# Fitting a helical minibinder to a DnaA-homolog protein

This site on a bacterial DnaA-homolog protein poses a problem of mixed chemistry: leucines and a phenylalanine lie among polar and charged groups, many of them on loops. A binder has to cover nonpolar surface while leaving those polar groups either a partner or access to water.

Target sequence: MQPLQYTLAVTLPEDETLDSFYAGAQSAAVAYLKHYLGQSTAQNPLYLFGASGSGKSHLLYAACVQAQEQGLTSQLVALDECRQFSPRLLDNLEHLDLVCLDNIQAIAGELSWQTAVFDLYNRMLEQGKALIIVGNQAPAQLGLQLADLVSRLQACTSFQLRLLTDDDKQKLLQQKARLRGMELPDEVARYLLNHQDRDIRALVATLDKLDKATLVHQRKLTIPFVKEILN

Starting minibinder, 78 residues: SPPLDDAAQQALYERVLREFNERAKGARSYEDIFDIHEELTTEFFRGTRGSNIELRRLQFKALHNAFMRALFAFKAAQ

Predicted structure:
Amino acid sequence: MQPLQYTLAVTLPEDETLDSFYAGAQSAAVAYLKHYLGQSTAQNPLYLFGASGSGKSHLLYAACVQAQEQGLTSQLVALDECRQFSPRLLDNLEHLDLVCLDNIQAIAGELSWQTAVFDLYNRMLEQGKALIIVGNQAPAQLGLQLADLVSRLQACTSFQLRLLTDDDKQKLLQQKARLRGMELPDEVARYLLNHQDRDIRALVATLDKLDKATLVHQRKLTIPFVKEILN
Amino acid sequence: SPPLDDAAQQALYERVLREFNERAKGARSYEDIFDIHEELTTEFFRGTRGSNIELRRLQFKALHNAFMRALFAFKAAQ
């Protein structure tokens, strides 16, 4: 059932699933998302919020992968990128099983976009379709001008995602390495987090580079070897 | 009832993509691409009136994918 669930604006890495996502820091949100996507008729829309580095977008991508595995149609709209277009981009999305809106704070100051999101919210709810909205703060703190939209966001089932500790980030990185068939020693994982881009997506790309290098050079992952490959 | 098999779904997707791309050849603005999307949405729902709801959902997903591809392709050509 996979071909018609594609979202072209988002690359969904194979290892970005709800089952593979490190749940220790965000376990309540992950458990709820699995349940929410398993329902035949969606209830209240979901609002996820947290600071940069909390894994908001990764969790949202994982929800999209889960929906695809279940044969659901879905679309992720990154509002920070899509607000450059007309709000008409949101028209007719209620015909999909799942809509995900990332970076809702990006439409602060954009009343036409806020109105379109409010209308989409109502259409999704009326049709029993799943809606997940992600932002950087609680609804009242988003700087939105449309009170009706703020009220809808406050009515969502909501989860605040906590910042990952350095220990959590290390464990997450090591989990992603294991899914790729590599063991990342503790010292190498800490080195990567301290000396490379701390963005998990960038670190995953680094893992792929290191995986290829270990096969090519027939060497174990050590800090000296990693330094040779990454310069 | 179960959805269309993989080959039928792929054929549906390719047909919708071709239809969108043919109309989009003359697009001169984002507004033209939005109008094509609205026109085809209306035509597909009219043409499937009374049909299996699963077919309508698959057609709209294919249409939306074609629309998004055309929209970003038009942006890249600017």
């Amino acid at each position: 059932m996979q071909p018609l669930q594609y979202t072209l604006a988002v690359t969904l890495p194979e290892d970005e699933t709800l089952d593979s996502f490190y749940a220790g820091a965000q376990s309540a949100a992950v458990a709820y998302l699995k349940h929410y996507l398993g329902q035949s008729t969606a209830q209240n829309p979901l609002y996820l919020f947290g600071a940069s580095g909390s894994g908001k977008s990764h969790l949202l991508y994982a929800a999209c992968v889960q929906a695809q595995e279940q044969g659901l149609t879905s679309q992720l709209v990154a509002l920070d990128e899509c607000r450059q277009f007309s709000p008409r981009l949101l028209d007719n999305l209620e015909h999909l099983d799942l809509v995900c809106l990332d970076n809702i704070q990006a439409i602060a100051g954009e009343l036409s976009w806020q109105t379109a999101v409010f209308d989409l919210y109502n259409r999704m709810l009326e049709q029993g379709k799943a809606l997940i909205i992600v932002g950087n703060q609680a609804p009242a703190q988003l700087g939105l001008q449309l009170a009706d939209l703020v009220s809808r966001l406050q009515a969502c089932t909501s989860f605040q995602l906590r910042l990952l500790t350095d220990d959590d980030k290390q464990k997450l990185l090591q989990q992603k390495a294991r899914l790729r068939g590599m063991e990342l020693p503790d010292e190498v994982a800490r080195y990567l987090l301290n000396h490379q881009d701390r963005d998990i997506r960038a670190l995953v790309a680094t893992l792929d580079k290191l995986d290829k290098a270990t096969l090519v050079h027939q060497r174990k992952l050590t800090i000296p070897f990693v330094k040779e490959i990454l310069n | 009832s179960p959805p269309l098999d993989d080959a039928a779904q792929q054929a549906l997707y390719e047909r919708v993509l071709r239809e969108f791309n043919e109309r989009a050849k003359g697009a001169r603005s984002y507004e033209d691409i939005f109008d094509i999307h609205e026109e085809l949405t209306t035509e597909f729902f009219r043409g499937t009136r009374g049909s299996n709801i699963e077919l309508r959902r698959l057609q709209f997903k294919a249409l939306h994918n074609a629309f998004m591809r055309a929209l970003f392709a038009f942006k890249a050509a600017q």

The binder meets the target mainly through its second and third helices. Each step mutates the running best and is compared with it. All structures and binding effects described here are computed predictions, and none has been measured.

## Step 1: Q9M/K75E

Binder Gln9, in helix 1, touches target Leu4. Binder Lys75, in helix 3, hydrogen-bonds to target Gln84 and rests against it and Phe85. The pair is predicted to be tolerated, and the start remains the running best.

Met9 finds no steady partner, while Glu75 keeps the hydrogen bond. The binder shifts, losing the salt bridge from its Glu31 to target Arg88 but gaining contacts elsewhere, which may compensate.

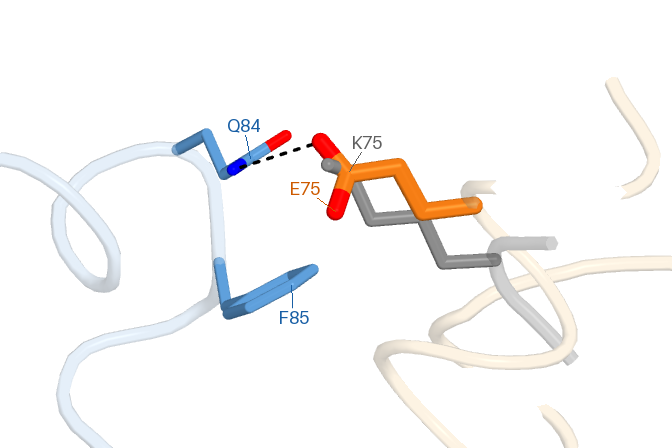
K75E beside target Gln84 and Phe85, with the old side chain in gray, the new one in orange and target residues in blue. Each close-up shows one of several predicted models, with close polar atoms joined by dashes; the text goes by what most predictions agree on, which may be fewer bonds.

## Step 2: F72A

Binder Phe72, in helix 3, lies against target Phe85. Predicted affinity falls sharply with alanine, and the mutation is dropped.

The variant cannot be placed on the target with confidence. A methyl group probably leaves bare the nonpolar surface that the aromatic ring covers.

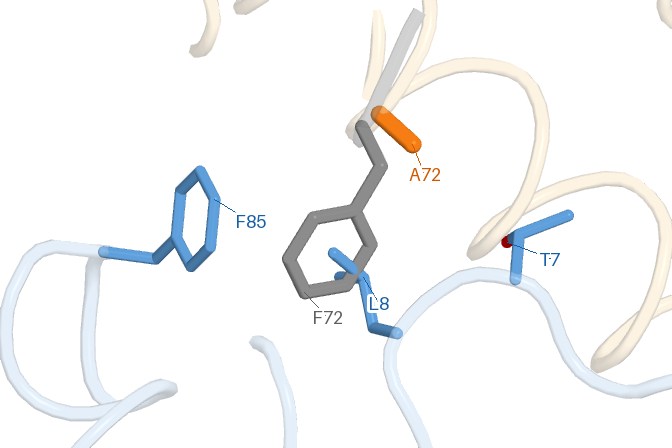
F72A with target Thr7, Leu8 and Phe85.

## Step 3: R57K

In helix 3, binder Arg57 forms a salt bridge with target Asp97. Lysine is predicted to strengthen binding and enters the running best.

Lys57 keeps the bridge and also nestles against Asp97. Elsewhere, binder Phe60 and Phe67 gain contact with target Leu93 and Leu89, respectively, and binder Lys61 hydrogen-bonds to target Gln75. Since the charge is unchanged, the benefit may come from better seating of the helix.

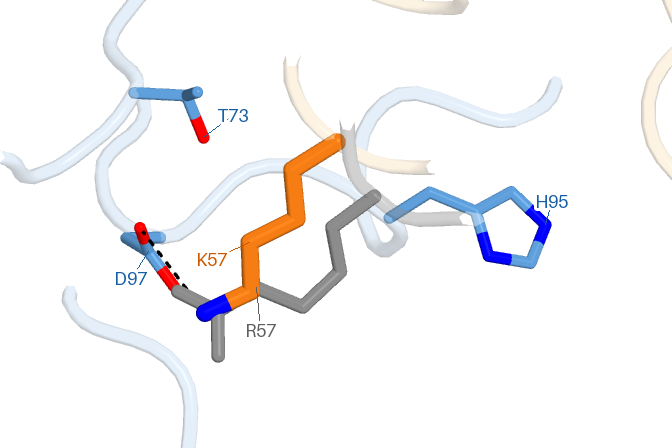
R57K near target Thr73, His95 and Asp97.

## Step 4: K57E/K61E

Binder Lys57 pairs with target Asp97. One turn along, Lys61 touches target Ser74 and Leu96 and hydrogen-bonds to Gln75 and the Ser74 backbone. The double charge reversal ranks higher, and both mutations are carried forward.

Glu57 touches target His95 and forms a salt bridge with Lys129, though it sits near the like-charged Asp97. Glu61 meets target Thr73 and bonds to the Ser74 backbone, while binder His64 gains hydrogen bonds to target Gln75 and the Leu89 backbone. Less positive charge near target Lys129 may help, but neither mutation can be credited alone.

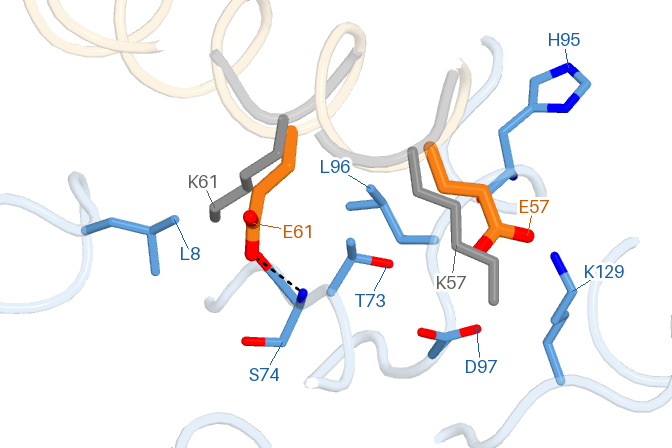
K57E/K61E among target Thr73, Ser74, His95, Leu96, Asp97 and Lys129.

## Step 5: E61R/K75H

Binder Glu61 contacts target Thr73 and the Ser74 backbone, and binder Lys75 leans on target Gln84. Together the mutations are predicted to be severely damaging, so neither is kept.

Arg61 reaches target Asp97 and the His95 backbone but comes close to the positive Lys129, while His75 lies on target Phe85. The binder shifts, and its Phe34 and Phe45 lose contact with target Phe85 and His95, respectively. Repulsion and displacement may outweigh the new salt bridge to Asp97, though each mutation's share is unknown.

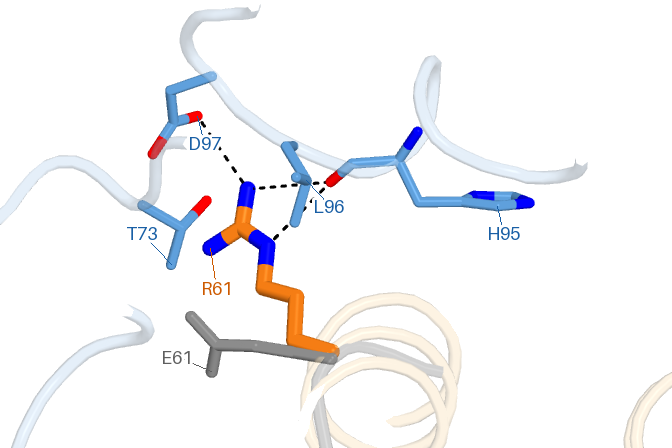
E61R with target Thr73, His95, Leu96 and Asp97, the old binder superimposed on the new pose.

## Step 6: M68K

Binder Met68, in helix 3, sits against target Tyr6 and Leu89. Lysine is predicted to weaken binding greatly, and methionine stays.

No reliable arrangement of the complex emerges. Both side chains are long and flexible, so the likely cost is stripping water from a charged group in nonpolar surroundings.

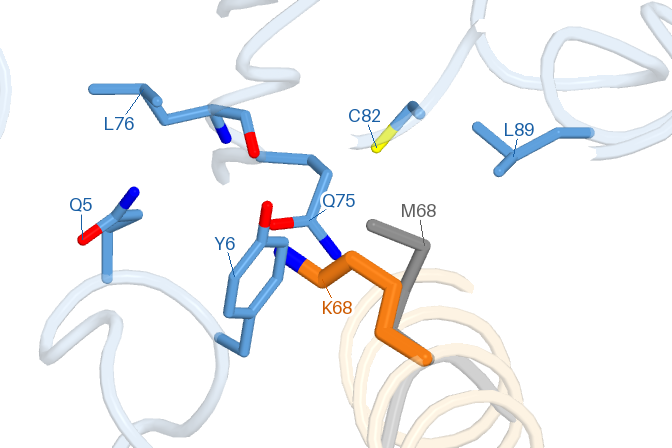
M68K laid onto the earlier pose, near target Tyr6, Gln75, Leu76, Cys82 and Leu89.

## Step 7: K75R

Near the end of helix 3, binder Lys75 touches target Gln84. Arginine leaves predicted affinity about level and is not adopted.

Arg75 adds a hydrogen bond to Gln84 and a salt bridge with target Glu81. Such bonds often only repay the cost of displacing water and ordering a long side chain, which may be the case here.

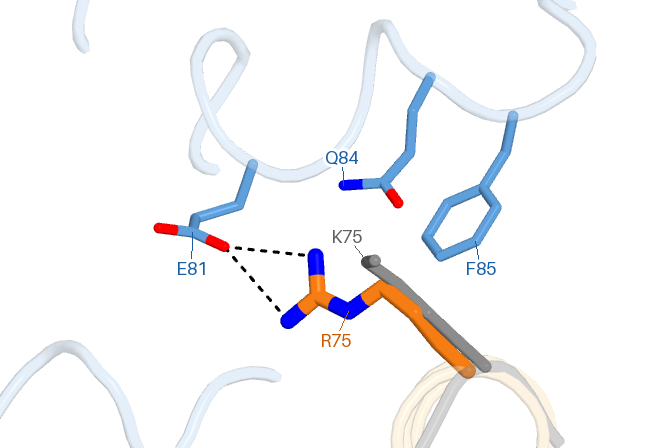
K75R alongside target Glu81, Gln84 and Phe85.

## Step 8: L58K

Binder Leu58, in helix 3, rests on target Thr73. With lysine, predicted affinity rises, and this variant becomes the running best.

Lys58 preserves that contact and hydrogen-bonds to the backbone of target Gly71. Its hydrocarbon stem plausibly stands in for leucine while its amine reaches a loop carbonyl. Binder Phe34 also gains a backbone hydrogen bond with target Arg88, and binder Phe45 meets target Asn92.

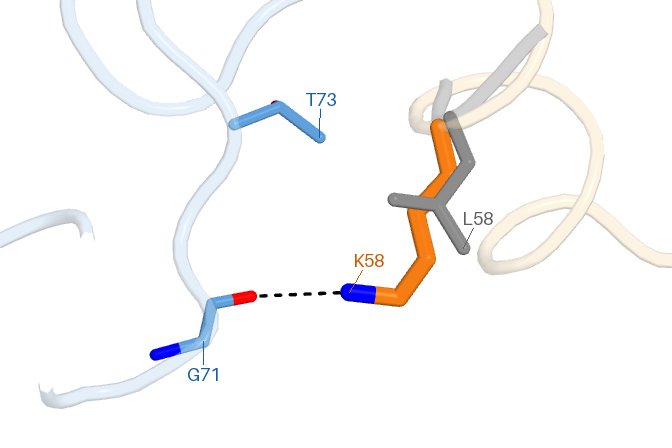
L58K next to target Gly71 and Thr73.

## Step 9: F34Y

From helix 2, binder Phe34 contacts target Phe85, Ser86, Arg88 and Leu89. Tyrosine ranks about the same, so phenylalanine remains.

Tyr34 still touches Phe85 and Ser86 and bonds to the Ser86 backbone, but no longer engages Arg88 or Leu89. The polar gain may roughly offset the lost contacts.

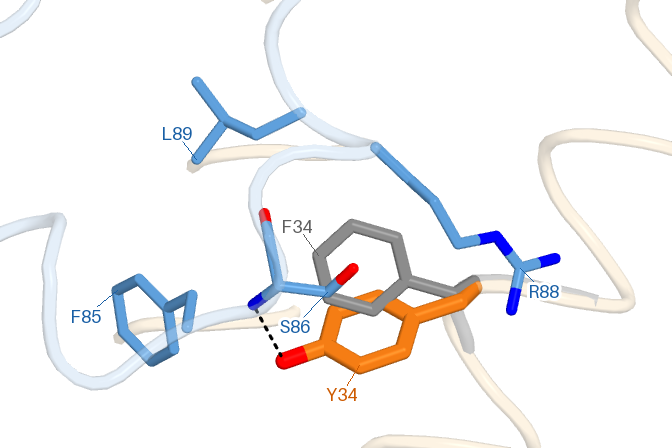
F34Y with target Phe85, Ser86, Arg88 and Leu89.

## Step 10: T41Q

Binder Thr41, in helix 2, only grazes target Asn92. The mutation is predicted to be neutral and is not carried forward.

The longer Gln41 hydrogen-bonds to Asn92. Water may satisfy these amides about as well as they satisfy each other.

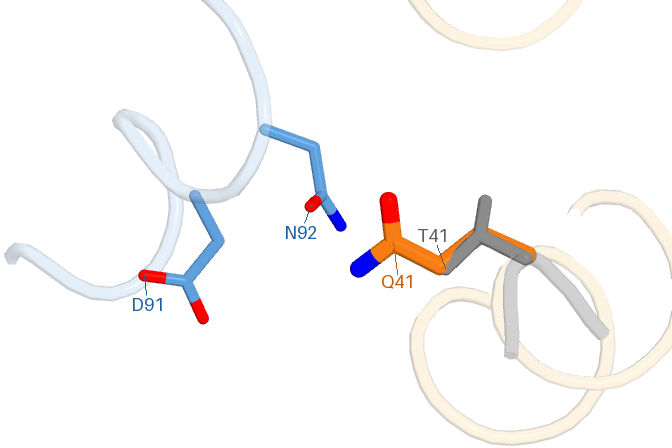
T41Q near target Asp91 and Asn92.

## Step 11: A76E

Binder Ala76, at the end of helix 3, has no lasting contact with the target. Glutamate is predicted to be tolerated, leaving the running best unchanged.

Glu76 finds no partner either, so its charge probably stays in solvent.

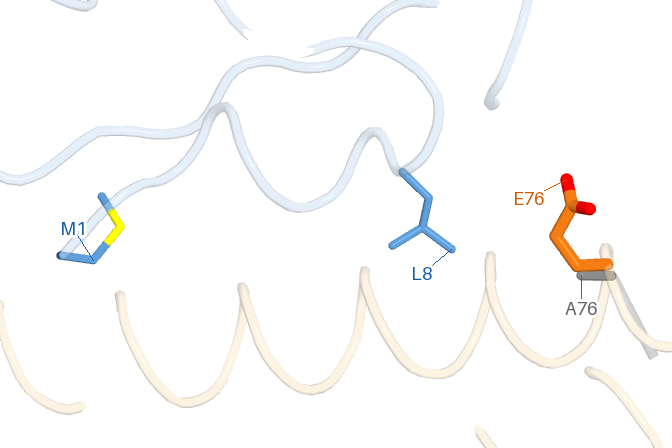
A76E with target Met1 and Leu8.

## Step 12: E57Q

Binder Glu57 touches target His95, pairs with Lys129 and lies near Asp97. Predicted affinity holds steady with glutamine, and glutamate is retained.

Gln57 keeps the His95 contact and hydrogen-bonds to Asp97. Removing the charge removes both an attraction and a repulsion, which may cancel.

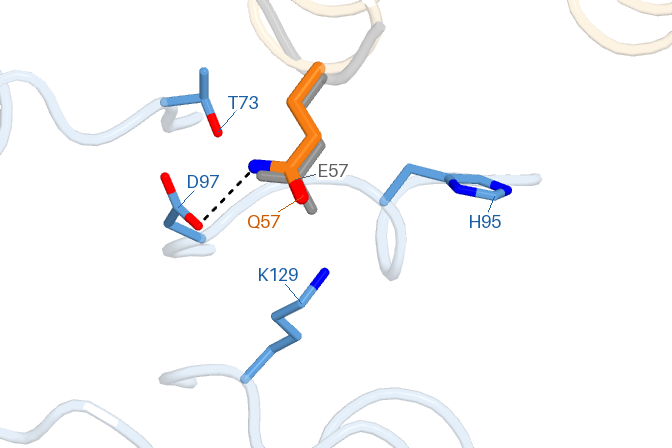
E57Q among target Thr73, His95, Asp97 and Lys129.

## Step 13: Y30P

Binder Tyr30, at the start of helix 2, leans against target Phe85. The proline variant ranks alongside the running best without replacing it.

Pro30 also touches Phe85. Proline usually disrupts the middle of a helix but fits the first turn, where its missing backbone NH is not needed, and that probably explains the tolerance.

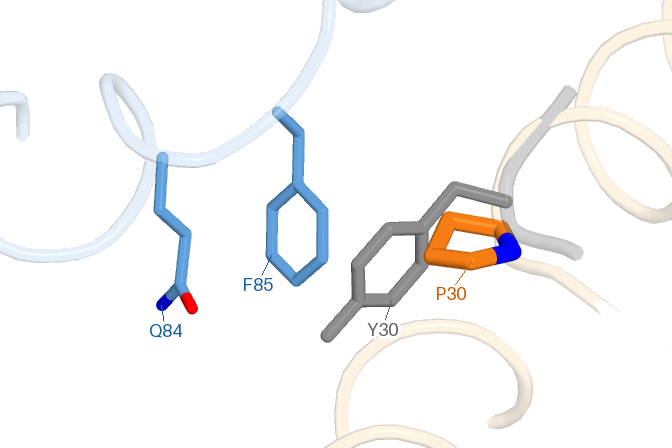
Y30P beside target Gln84 and Phe85.

## Step 14: F34I/F60D

Binder Phe34 covers target Phe85, Ser86, Arg88 and Leu89, while binder Phe60, in helix 3, contacts target Asn92, Leu93 and Leu96. This variant ranks far lower and is discarded.

Its position on the target is too uncertain to assign contacts. Aspartate beside leucines is probably costly, and isoleucine may cover less surface than a ring, but the two effects cannot be separated.

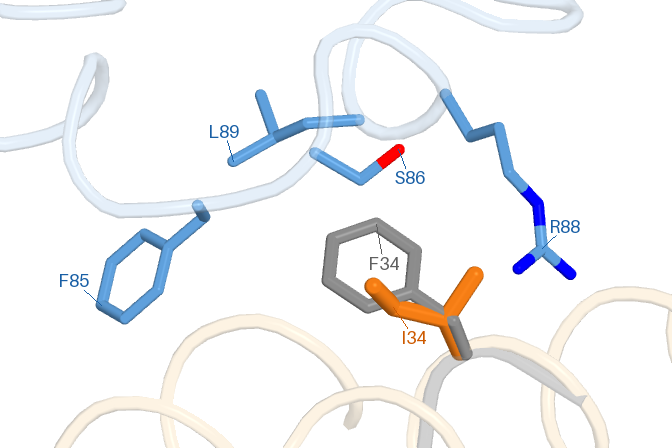
F34I laid onto the earlier pose, with target Phe85, Ser86, Arg88 and Leu89.

## Step 15: E57K/H64Y

Binder Glu57 bridges to target Lys129 and touches His95. Binder His64, midway along helix 3, contacts target Leu93 and hydrogen-bonds to Gln75 and the Leu89 backbone. Predicted binding is essentially unchanged, and the pair is set aside.

Lys57 pairs with target Asp97 instead. Tyr64 keeps the backbone bond and lies against target Gln75, Leu89 and Leu93, while binder Phe60 and Phe72 lose some contacts. Position 57 seems able to find a partner with either charge, although the mutations could be masking each other.

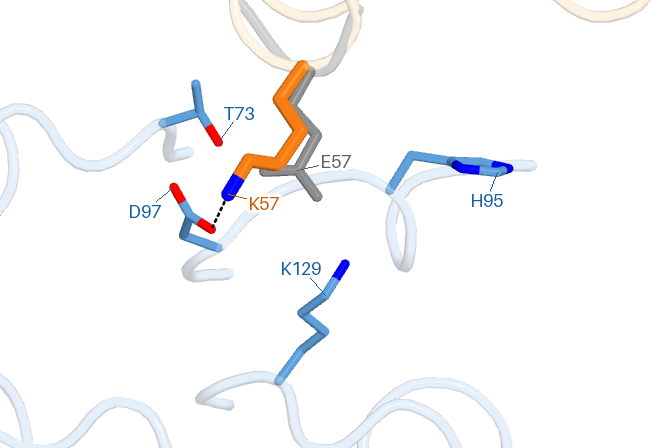
E57K with target Thr73, His95, Asp97 and Lys129.

## Step 16: N65K

Binder Asn65, in helix 3, hydrogen-bonds to target Gln75. Lysine makes little difference to predicted affinity and is not kept.

Lys65 bonds to the backbone of target Ser74 instead, and binder Glu61 gains contact with target Leu96. This looks like an even exchange of polar partners.

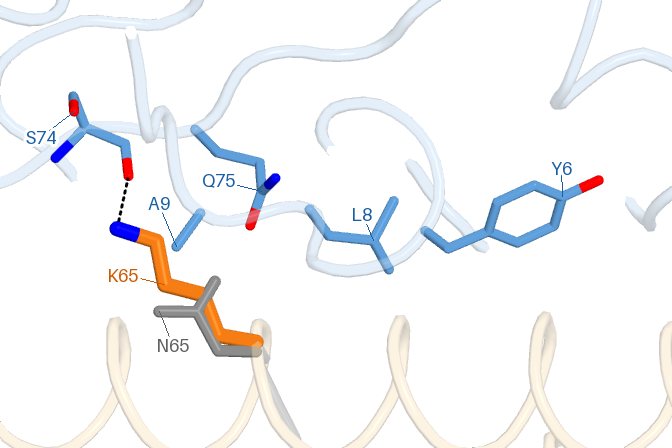
N65K near target Tyr6, Leu8, Ala9, Ser74 and Gln75.

## The highest-ranked design

The best design overall comes from step 8. It carries R57E/L58K/K61E relative to the start, ranks far higher than that design, and has a confidently predicted interface.

Final sequence: SPPLDDAAQQALYERVLREFNERAKGARSYEDIFDIHEELTTEFFRGTRGSNIELREKQFEALHNAFMRALFAFKAAQ

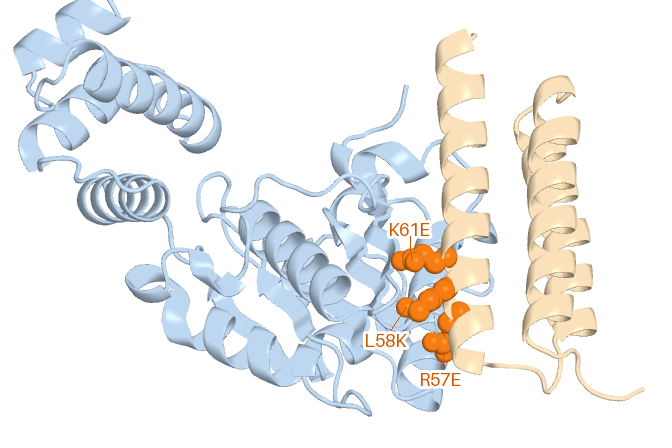
The whole final complex, with the target in pale blue, the binder in pale orange and side chains that differ from the start as orange spheres.

## What this target wants from a binder

The predictions favor a nonpolar core over target Phe85, Leu89, Leu93 and Leu96. The binder supplies aromatic rings at positions 34, 60 and 72 and an uncharged methionine at 68, supported by Phe67 and Leu71. Tyrosine also serves at 34.

Around that core, they favor polar side chains matched to their neighbors. Binder Asp35 and Glu38 pair with target Arg88, and binder His64 bonds to target Gln75 and the Leu89 backbone. Lysine at binder position 58 reaches the backbone of target Gly71. Glutamates at 57 and 61 are favored as a pair over lysines, though 57 also accepts glutamine and, alongside H64Y, lysine. The substitutions tried singly at binder positions 30, 41, 65, 75 and 76 make little predicted difference, even when they add a hydrogen bond.

The predictions argue against shrinking binder Phe72 to alanine, putting lysine at 68, or making the combinations F34I/F60D and E61R/K75H. They favor keeping the core bulky and uncharged, and placing charges where they can reach water or a complementary target group.